# Shaping a minibinder against an ABC transporter ATP-binding protein

The target, a Lachnospiraceae metal ABC transporter ATP-binding protein (possibly one domain): MEMIRLDRVTFCYREIPVLKEADLLMEQGDYVVLTGENGSGKSTLLKLILGERKPQKGQIRLLQKEILQALKEGKVGYVPQNSISQNASFPATVQEVMRTGLYRKVSRFQVGRERQICLDMLERLGMAETFHKKIGELSGGQQQRVMLARAMAGDPKLLILDEPTAGVDAVSVETLYRLLEEWNKEGLTILLVTHDDPAECKGATKILRMKQGRITEV

The starting 64-residue binder: MDDDDSDEQERQLRQFFRQLFRGPRVFFIIDDDDDGDDDDDFDRDFREFVKDMFRKFRRRLRRQ

The two are predicted to dock like this:
């Protein structure tokens, strides 16, 4: 089952080319690490896959559907690069952040179901005690763990991670990679975009490199 | 908190929302520029959910 497919995708900002007939195929159960230098097009690729930009040429399929349709089904989990700098006054609680990941999973008539889903996932990741805390009060590793819990609480078929180790301590990074390997062994399809040495991403089924707007297998 | 600090924190909040809700419509939703032409492709309840949450956080931020 194809989870992500790019067919000869081309994208330019104005007239500056960023992706040049890029091809990508991810199948169910794949754990793909996408590497590349800053400016190689990784961020733009994610924007295209997540529907923030449209390709000028080629096609993108997500879960064998058009991107918008696939995203509405709630089967894609996303871990963004951490944007909450060291700001203890950031106004969102862990509970509120978790709720953003459960949209389309709980109807209004399932009273109490959303809260328990959040607490169960946080407990599985050792973060239940933070439920009522502001996310800005947490360490970078704790913030990463909450964002991971948010992405996984909806029981996704596909998990996409954007530089998830930036600003995160070494123990938390090791914990992240262990969890990704375990979930992949259970059948989760994973796209990990990172600068890290691919040797640190144990369990990856494929390593891809983005260079000059093209994607190649390493 | 002076006005410069409040503006920077609001920019951080907007960036956070853009990353939390990545998809084709979030930038328009939080800026109130979305005219709703694509309502058939998006859940109206989703737009209200995002707007309400953003306004709540912005209001909370301005009270600090």

Binder helix 1 lies along target Pro80, Ser83, Asn87 and Phe90, and the following loop reaches target Leu50, Glu52 and Tyr78. Helix 3 crosses target Pro91, Glu96, Thr100 and Tyr103. Each step mutates the incumbent, the best binder so far. All structures and changes in binding here are computed, not measured.

## Step 1

Q: Binder Arg22 touches target Leu50, salt-bridges Glu52 and hydrogen-bonds Tyr78, while binder Pro24 rests on target Gly51. What does R22I/P24Q do?

A: The modelled interaction gets much stronger, making this the incumbent. Ile22 keeps all three neighbors without the polar bonds, and Gln24 grazes target Leu71. A compact hydrophobe may suit this patch, though removing proline could also help the loop settle.

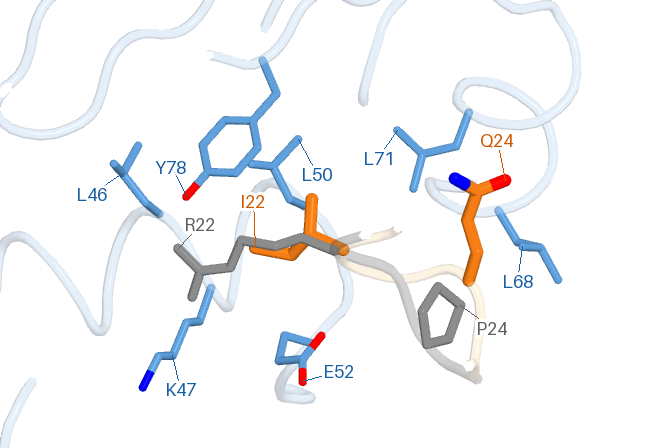
R22I/P24Q near Leu50, Glu52, Leu71 and Tyr78, with old side chains gray, new ones orange and target residues blue. These views use one predicted model apiece and draw its polar contacts as dashes; a bond that most other predictions lack is treated as absent in the text.

## Step 2

Q: In helix 1, Gln12 hydrogen-bonds target Ser83 and Asn87, and Gln19 bonds to target Gln81 and Ser83. How does Q12I/Q19W fare?

A: Computed binding goes down sharply. Ile12 merely leans on target Asn87, and Trp19 hardly reaches Pro80 and Ser83. This polar stretch probably needs the amides' hydrogen bonds.

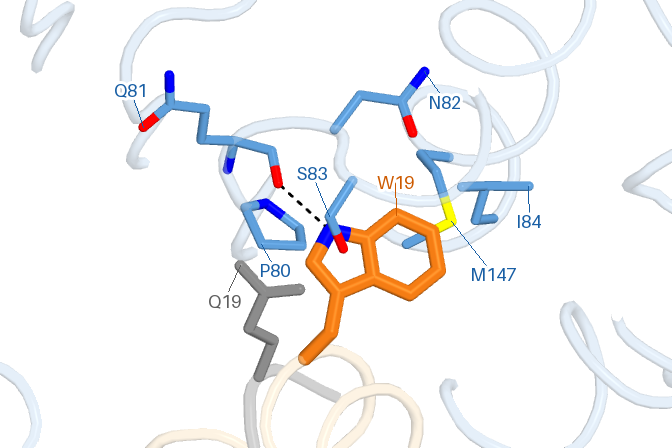
Q19W beside target Pro80, Gln81 and Ser83.

## Step 3

Q: Binder Ile22 sits against target Leu50, Glu52 and Tyr78. Arg60, in helix 3, bonds to the target's Pro91 backbone and pairs with Glu96. What follows from I22Y/R60I?

A: The pair is predicted to destabilize the complex greatly. Tyr22 gains a hydrogen bond to the target's Val76 backbone but leaves Glu52, while Ile60 only rests on Pro91. Losing arginine's polar bonds is a plausible cause.

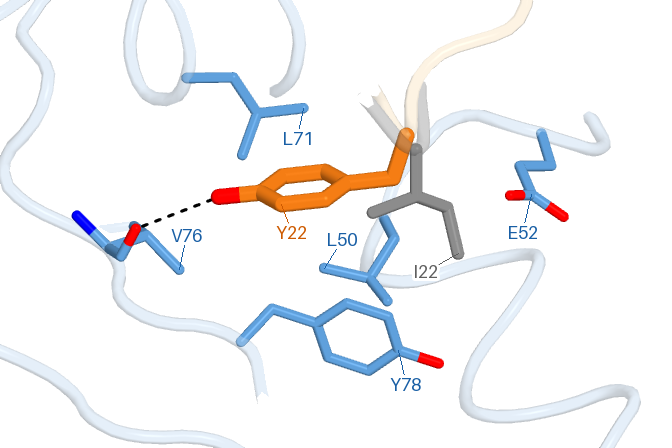
I22Y among target Leu50, Glu52, Leu71, Val76 and Tyr78.

## Step 4

Q: Phe42, in helix 3, contacts target Lys72 and Arg104, and binder Arg60 holds target Pro91 and Glu96. What about F42Y/R60E?

A: The predicted effect is negative. Tyr42 only brushes target Lys72. Glu60 still touches Pro91 but makes neither polar bond, and its charge may repel target Glu96.

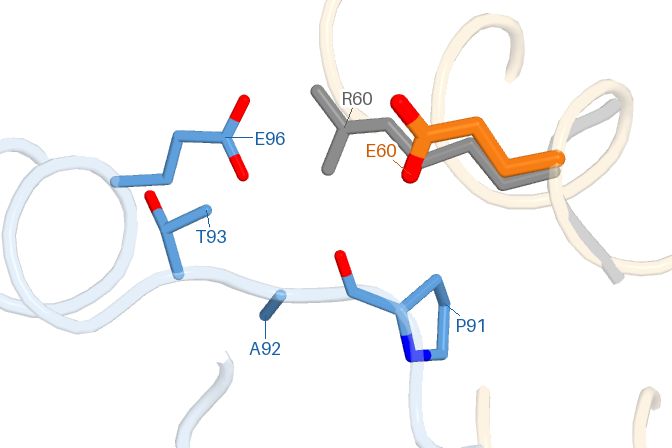
R60E near target Pro91 and Glu96.

## Step 5

Q: In helix 3, Phe49 lies on target Arg99, Thr100 and Tyr103, and Phe57 on target Pro91, Ala92 and Glu96. What happens with F49H/F57L?

A: This design is predicted to bind more tightly and becomes the incumbent. His49 meets target Tyr103 and Arg108, while Leu57 keeps Pro91 and Ala92. Both mutations take a greasy ring away from charged residues, which may explain their joint gain.

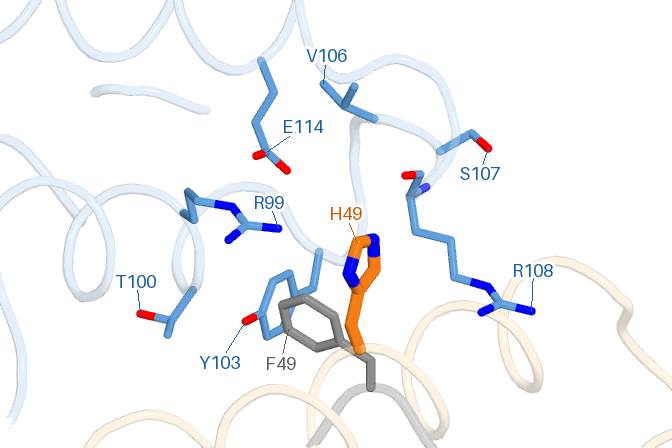
F49H with target Arg99, Thr100, Tyr103 and Arg108.

## Step 6

Q: Helix 3 forms salt bridges from Asp52 to target Arg108 and from Lys56 to target Glu96, although Lys56 also lies near the like-charged target Arg99. What does D52Y/K56Q bring?

A: The modelled interaction gets far weaker. Neither new residue holds a steady contact. The lost bridges are the likely cost, but they need not matter equally.

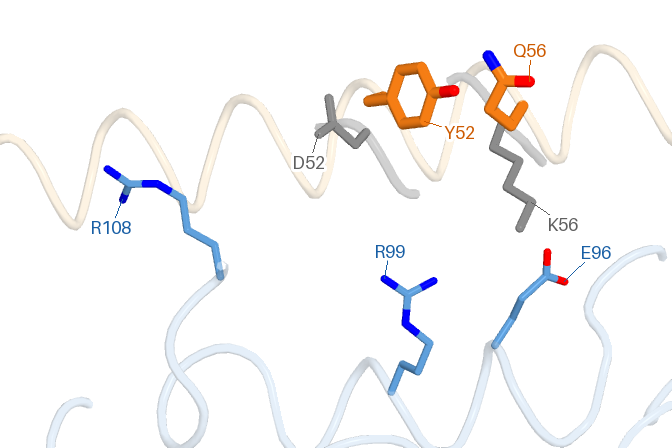
D52Y/K56Q opposite target Glu96, Arg99 and Arg108.

## Step 7

Q: Leu13, in helix 1, leans on target Phe90, while the loop's Arg25 has no lasting partner. How does L13I/R25G turn out?

A: Computed binding falls steeply, although Ile13 adds target Pro91 and Gly25 skims target Leu68, Leu71 and Arg104. The contacts offer little explanation. Isoleucine's branching may strain the helix, or glycine may loosen the loop.

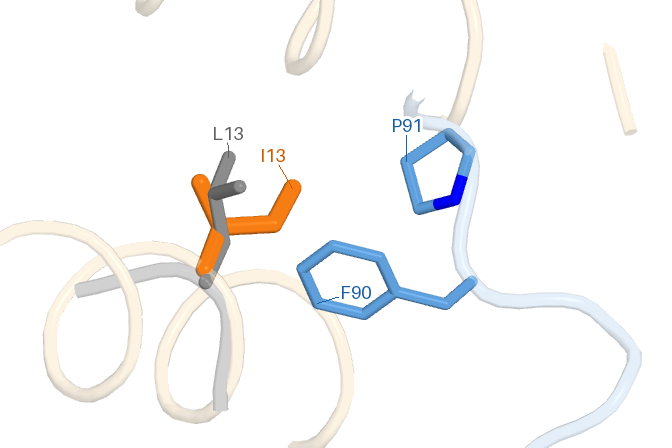
L13I against target Phe90 and Pro91.

## Step 8

Q: Binder Phe16 nestles among target Ile84, Phe90, Val97 and Met147, and binder His49 touches target Tyr103 and Arg108. What comes of F16W/H49Q?

A: Computed binding is essentially unchanged, so the incumbent stays. Trp16 trades target Met147 for Ala92, and Gln49 keeps both partners. Each position seems to tolerate a similar side chain, unless opposing effects cancel.

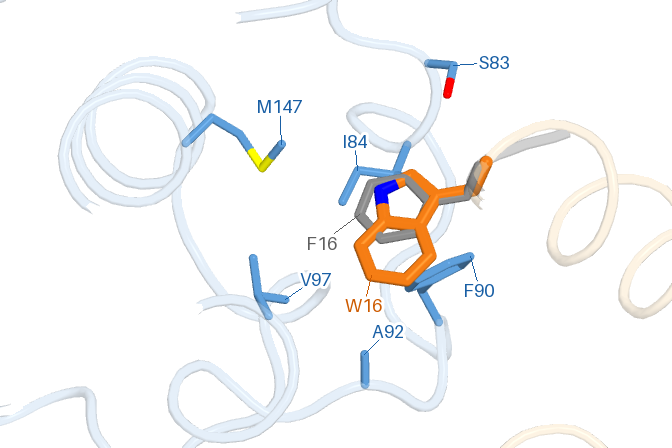
F16W amid target Ile84, Phe90, Ala92, Val97 and Met147.

## Step 9

Q: In the binder's loop, Phe21 covers target Thr100 and Tyr103, while Gln24 touches target Leu71 and hydrogen-bonds Arg104. What is the effect of F21N/Q24V?

A: The design is predicted to bind much more weakly. Asn21 finds no stable partner, and Val24 lies against target Gly51 and Glu52 instead. Binder residues 22 and 23 also lose hold of Glu52, suggesting that the loop slips.

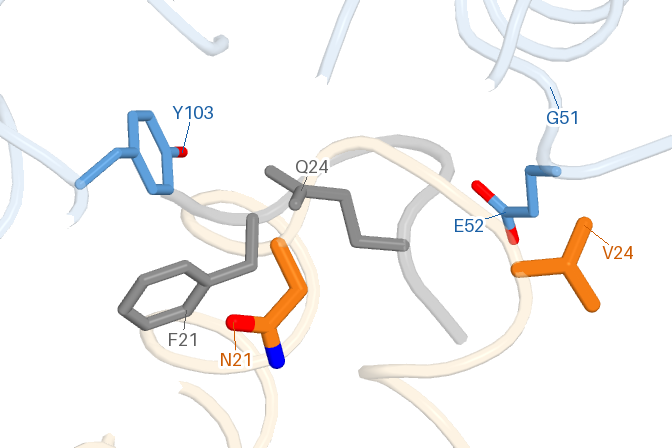
F21N/Q24V near target Gly51, Glu52 and Tyr103, with the old binder overlaid on the new pose.

## Step 10

Q: In helix 3, Asp45 pairs with target Arg108, and Lys56 with target Glu96. Where does D45Q/K56A lead?

A: The predicted effect is neutral, and the incumbent stands. Ala56 loses contact, while Gln45 hydrogen-bonds the target backbone at Tyr103, Val106 and Arg108. These bonds may offset the lost bridges. Alternatively, Lys56 contributes little, which would point to D52Y in step 6.

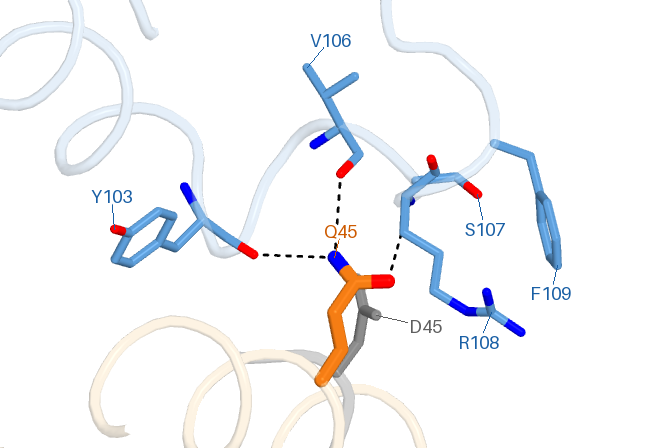
D45Q alongside target Tyr103, Val106, Ser107 and Arg108.

## Step 11

Q: Binder Leu13 contacts target Phe90, and binder Arg60 bonds to target Pro91 and Glu96. What does L13I/R60P give?

A: The modelled interaction weakens greatly. Ile13 again reaches target Phe90 and Pro91, but Pro60 has no steady contact. Proline forfeits arginine's bonds and probably disturbs helix 3, though L13I may share the blame.

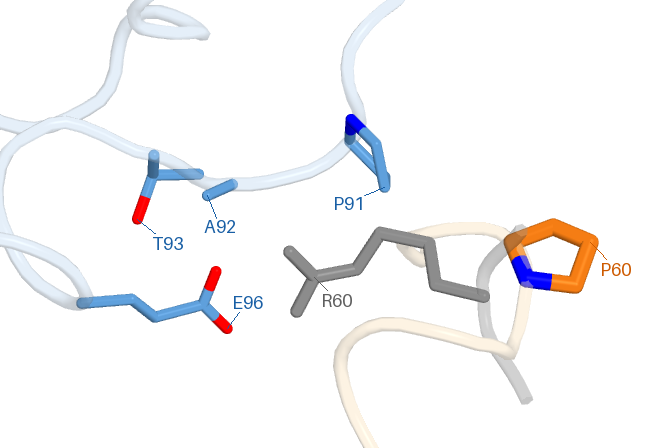
R60P facing target Pro91 and Glu96.

## Step 12

Q: Binder Gln19 touches target Pro80 and bonds to Gln81 and Ser83. Its neighbor Leu20 lies on target Thr100 and Arg150. How does Q19G/L20M do?

A: It is predicted to destabilize the complex severely. Met20 keeps leucine's contacts and adds target Met147, whereas Gly19 makes only glancing contact. Glycine, which drops both hydrogen bonds and favors helices poorly, is the likelier cause.

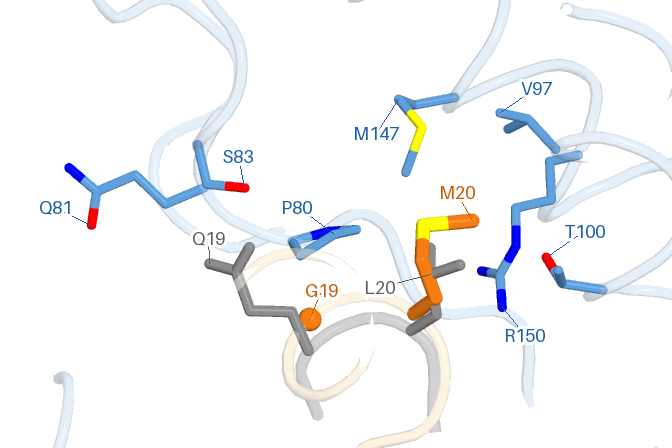
Q19G/L20M near target Pro80, Ser83, Thr100, Met147 and Arg150.

## Step 13

Q: Binder Phe21 rests on target Thr100 and Tyr103, while Glu48, in helix 3, just grazes target Arg108. What results from F21I/E48I?

A: The predicted effect is strongly negative. Ile21 scarcely reaches target Thr100 and Arg150, and Ile48 has no stable partner. Hydrophobicity alone seems insufficient at 21, where phenylalanine's shape may matter.

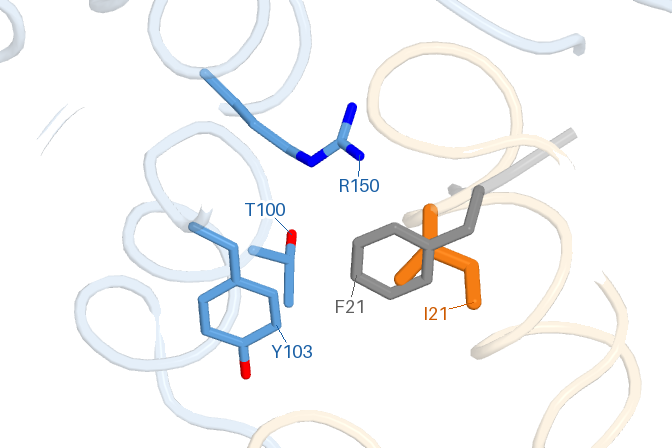
F21I by target Thr100, Tyr103 and Arg150.

## Step 14

Q: Binder Gln19 bonds to target Gln81 and Ser83, and binder Leu57 sits on target Pro91 and Ala92. What changes with Q19R/L57I?

A: Computed binding goes down a long way. Arg19 touches target Ser83 without either hydrogen bond, and Ile57 shifts onto target Glu96. Like tryptophan and glycine, arginine apparently cannot reproduce glutamine's fit, and the displaced hydrophobe may add to the loss.

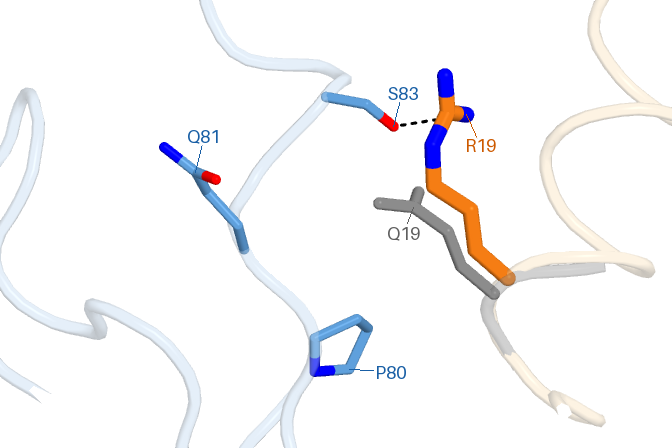
Q19R next to target Pro80, Gln81 and Ser83.

## Step 15

Q: Gln9, in helix 1, lightly touches target Asn87 and Ser89. Phe46, in helix 3, lies against target Tyr103 and Arg104. What does Q9L/F46R do?

A: The design is predicted to bind more weakly. Leu9 settles on target Ser89 and Phe90, but Arg46 keeps only Tyr103. Swapping a ring for a positive charge near target Arg104 may outweigh the added packing.

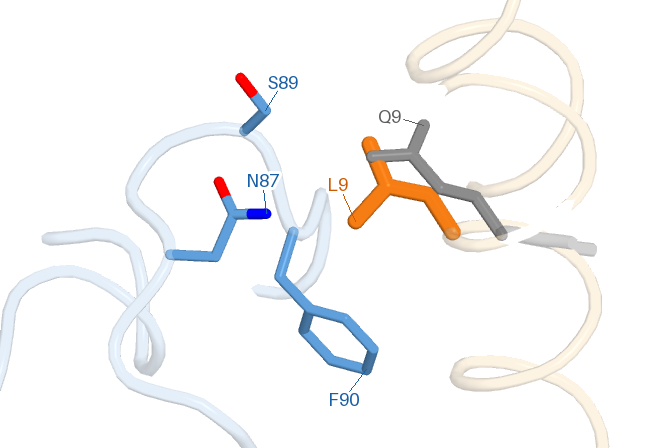
Q9L near target Asn87, Ser89 and Phe90.

## Step 16

Q: Binder Leu13 contacts target Phe90, and binder Phe21 contacts target Thr100 and Tyr103. What happens with L13N/F21W?

A: Computed binding drops heavily, and the modelled pose is too uncertain to assign contacts. Asparagine may be too polar for target Phe90, or tryptophan too bulky at 21.

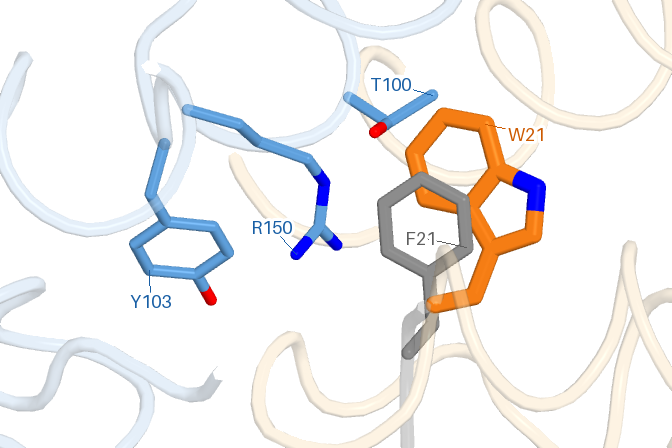
F21W with target Thr100, Tyr103 and Arg150.

## What the target wants

The best design is the incumbent from step 5, carrying R22I/P24Q/F49H/F57L. It has a confidently modelled interface and is predicted to bind far more tightly than the start.

Its sequence: MDDDDSDEQERQLRQFFRQLFIGQRVFFIIDDDDDGDDDDDFDRDFREHVKDMFRKLRRRLRRQ

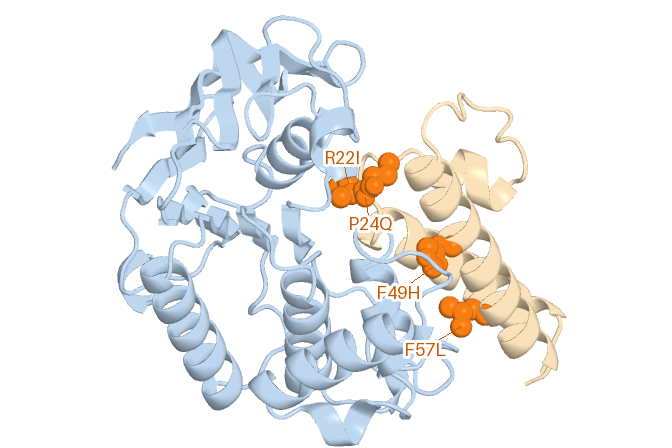
The final complex, with the target pale blue, the binder pale orange and side chains that differ from the start as orange spheres.

Because mutations came in pairs, preferences at single positions are inferences. In helix 1, the predictions favor Leu13 and an aromatic residue at 16 against the hydrophobic patch around target Phe90. They also favor Gln19, hydrogen-bonded to target Gln81 and Ser83. In the loop, they favor Phe21 on target Thr100 and Tyr103, compact Ile22 by target Leu50 and Tyr78, and Gln24 reaching target Arg104.

In helix 3, the favored set is Phe46 and a polar histidine or glutamine at 49 against target Tyr103, Asp52 paired with target Arg108, Leu57 on target Pro91, and Arg60 bonding to both Pro91 and Glu96. Binder positions 45 and 56 appear more forgiving.

The predictions disfavor replacing binder Leu13, Gln19, Phe21 or Arg60, placing glycine or proline within the helices, and putting like charges opposite target Glu96 or Arg104.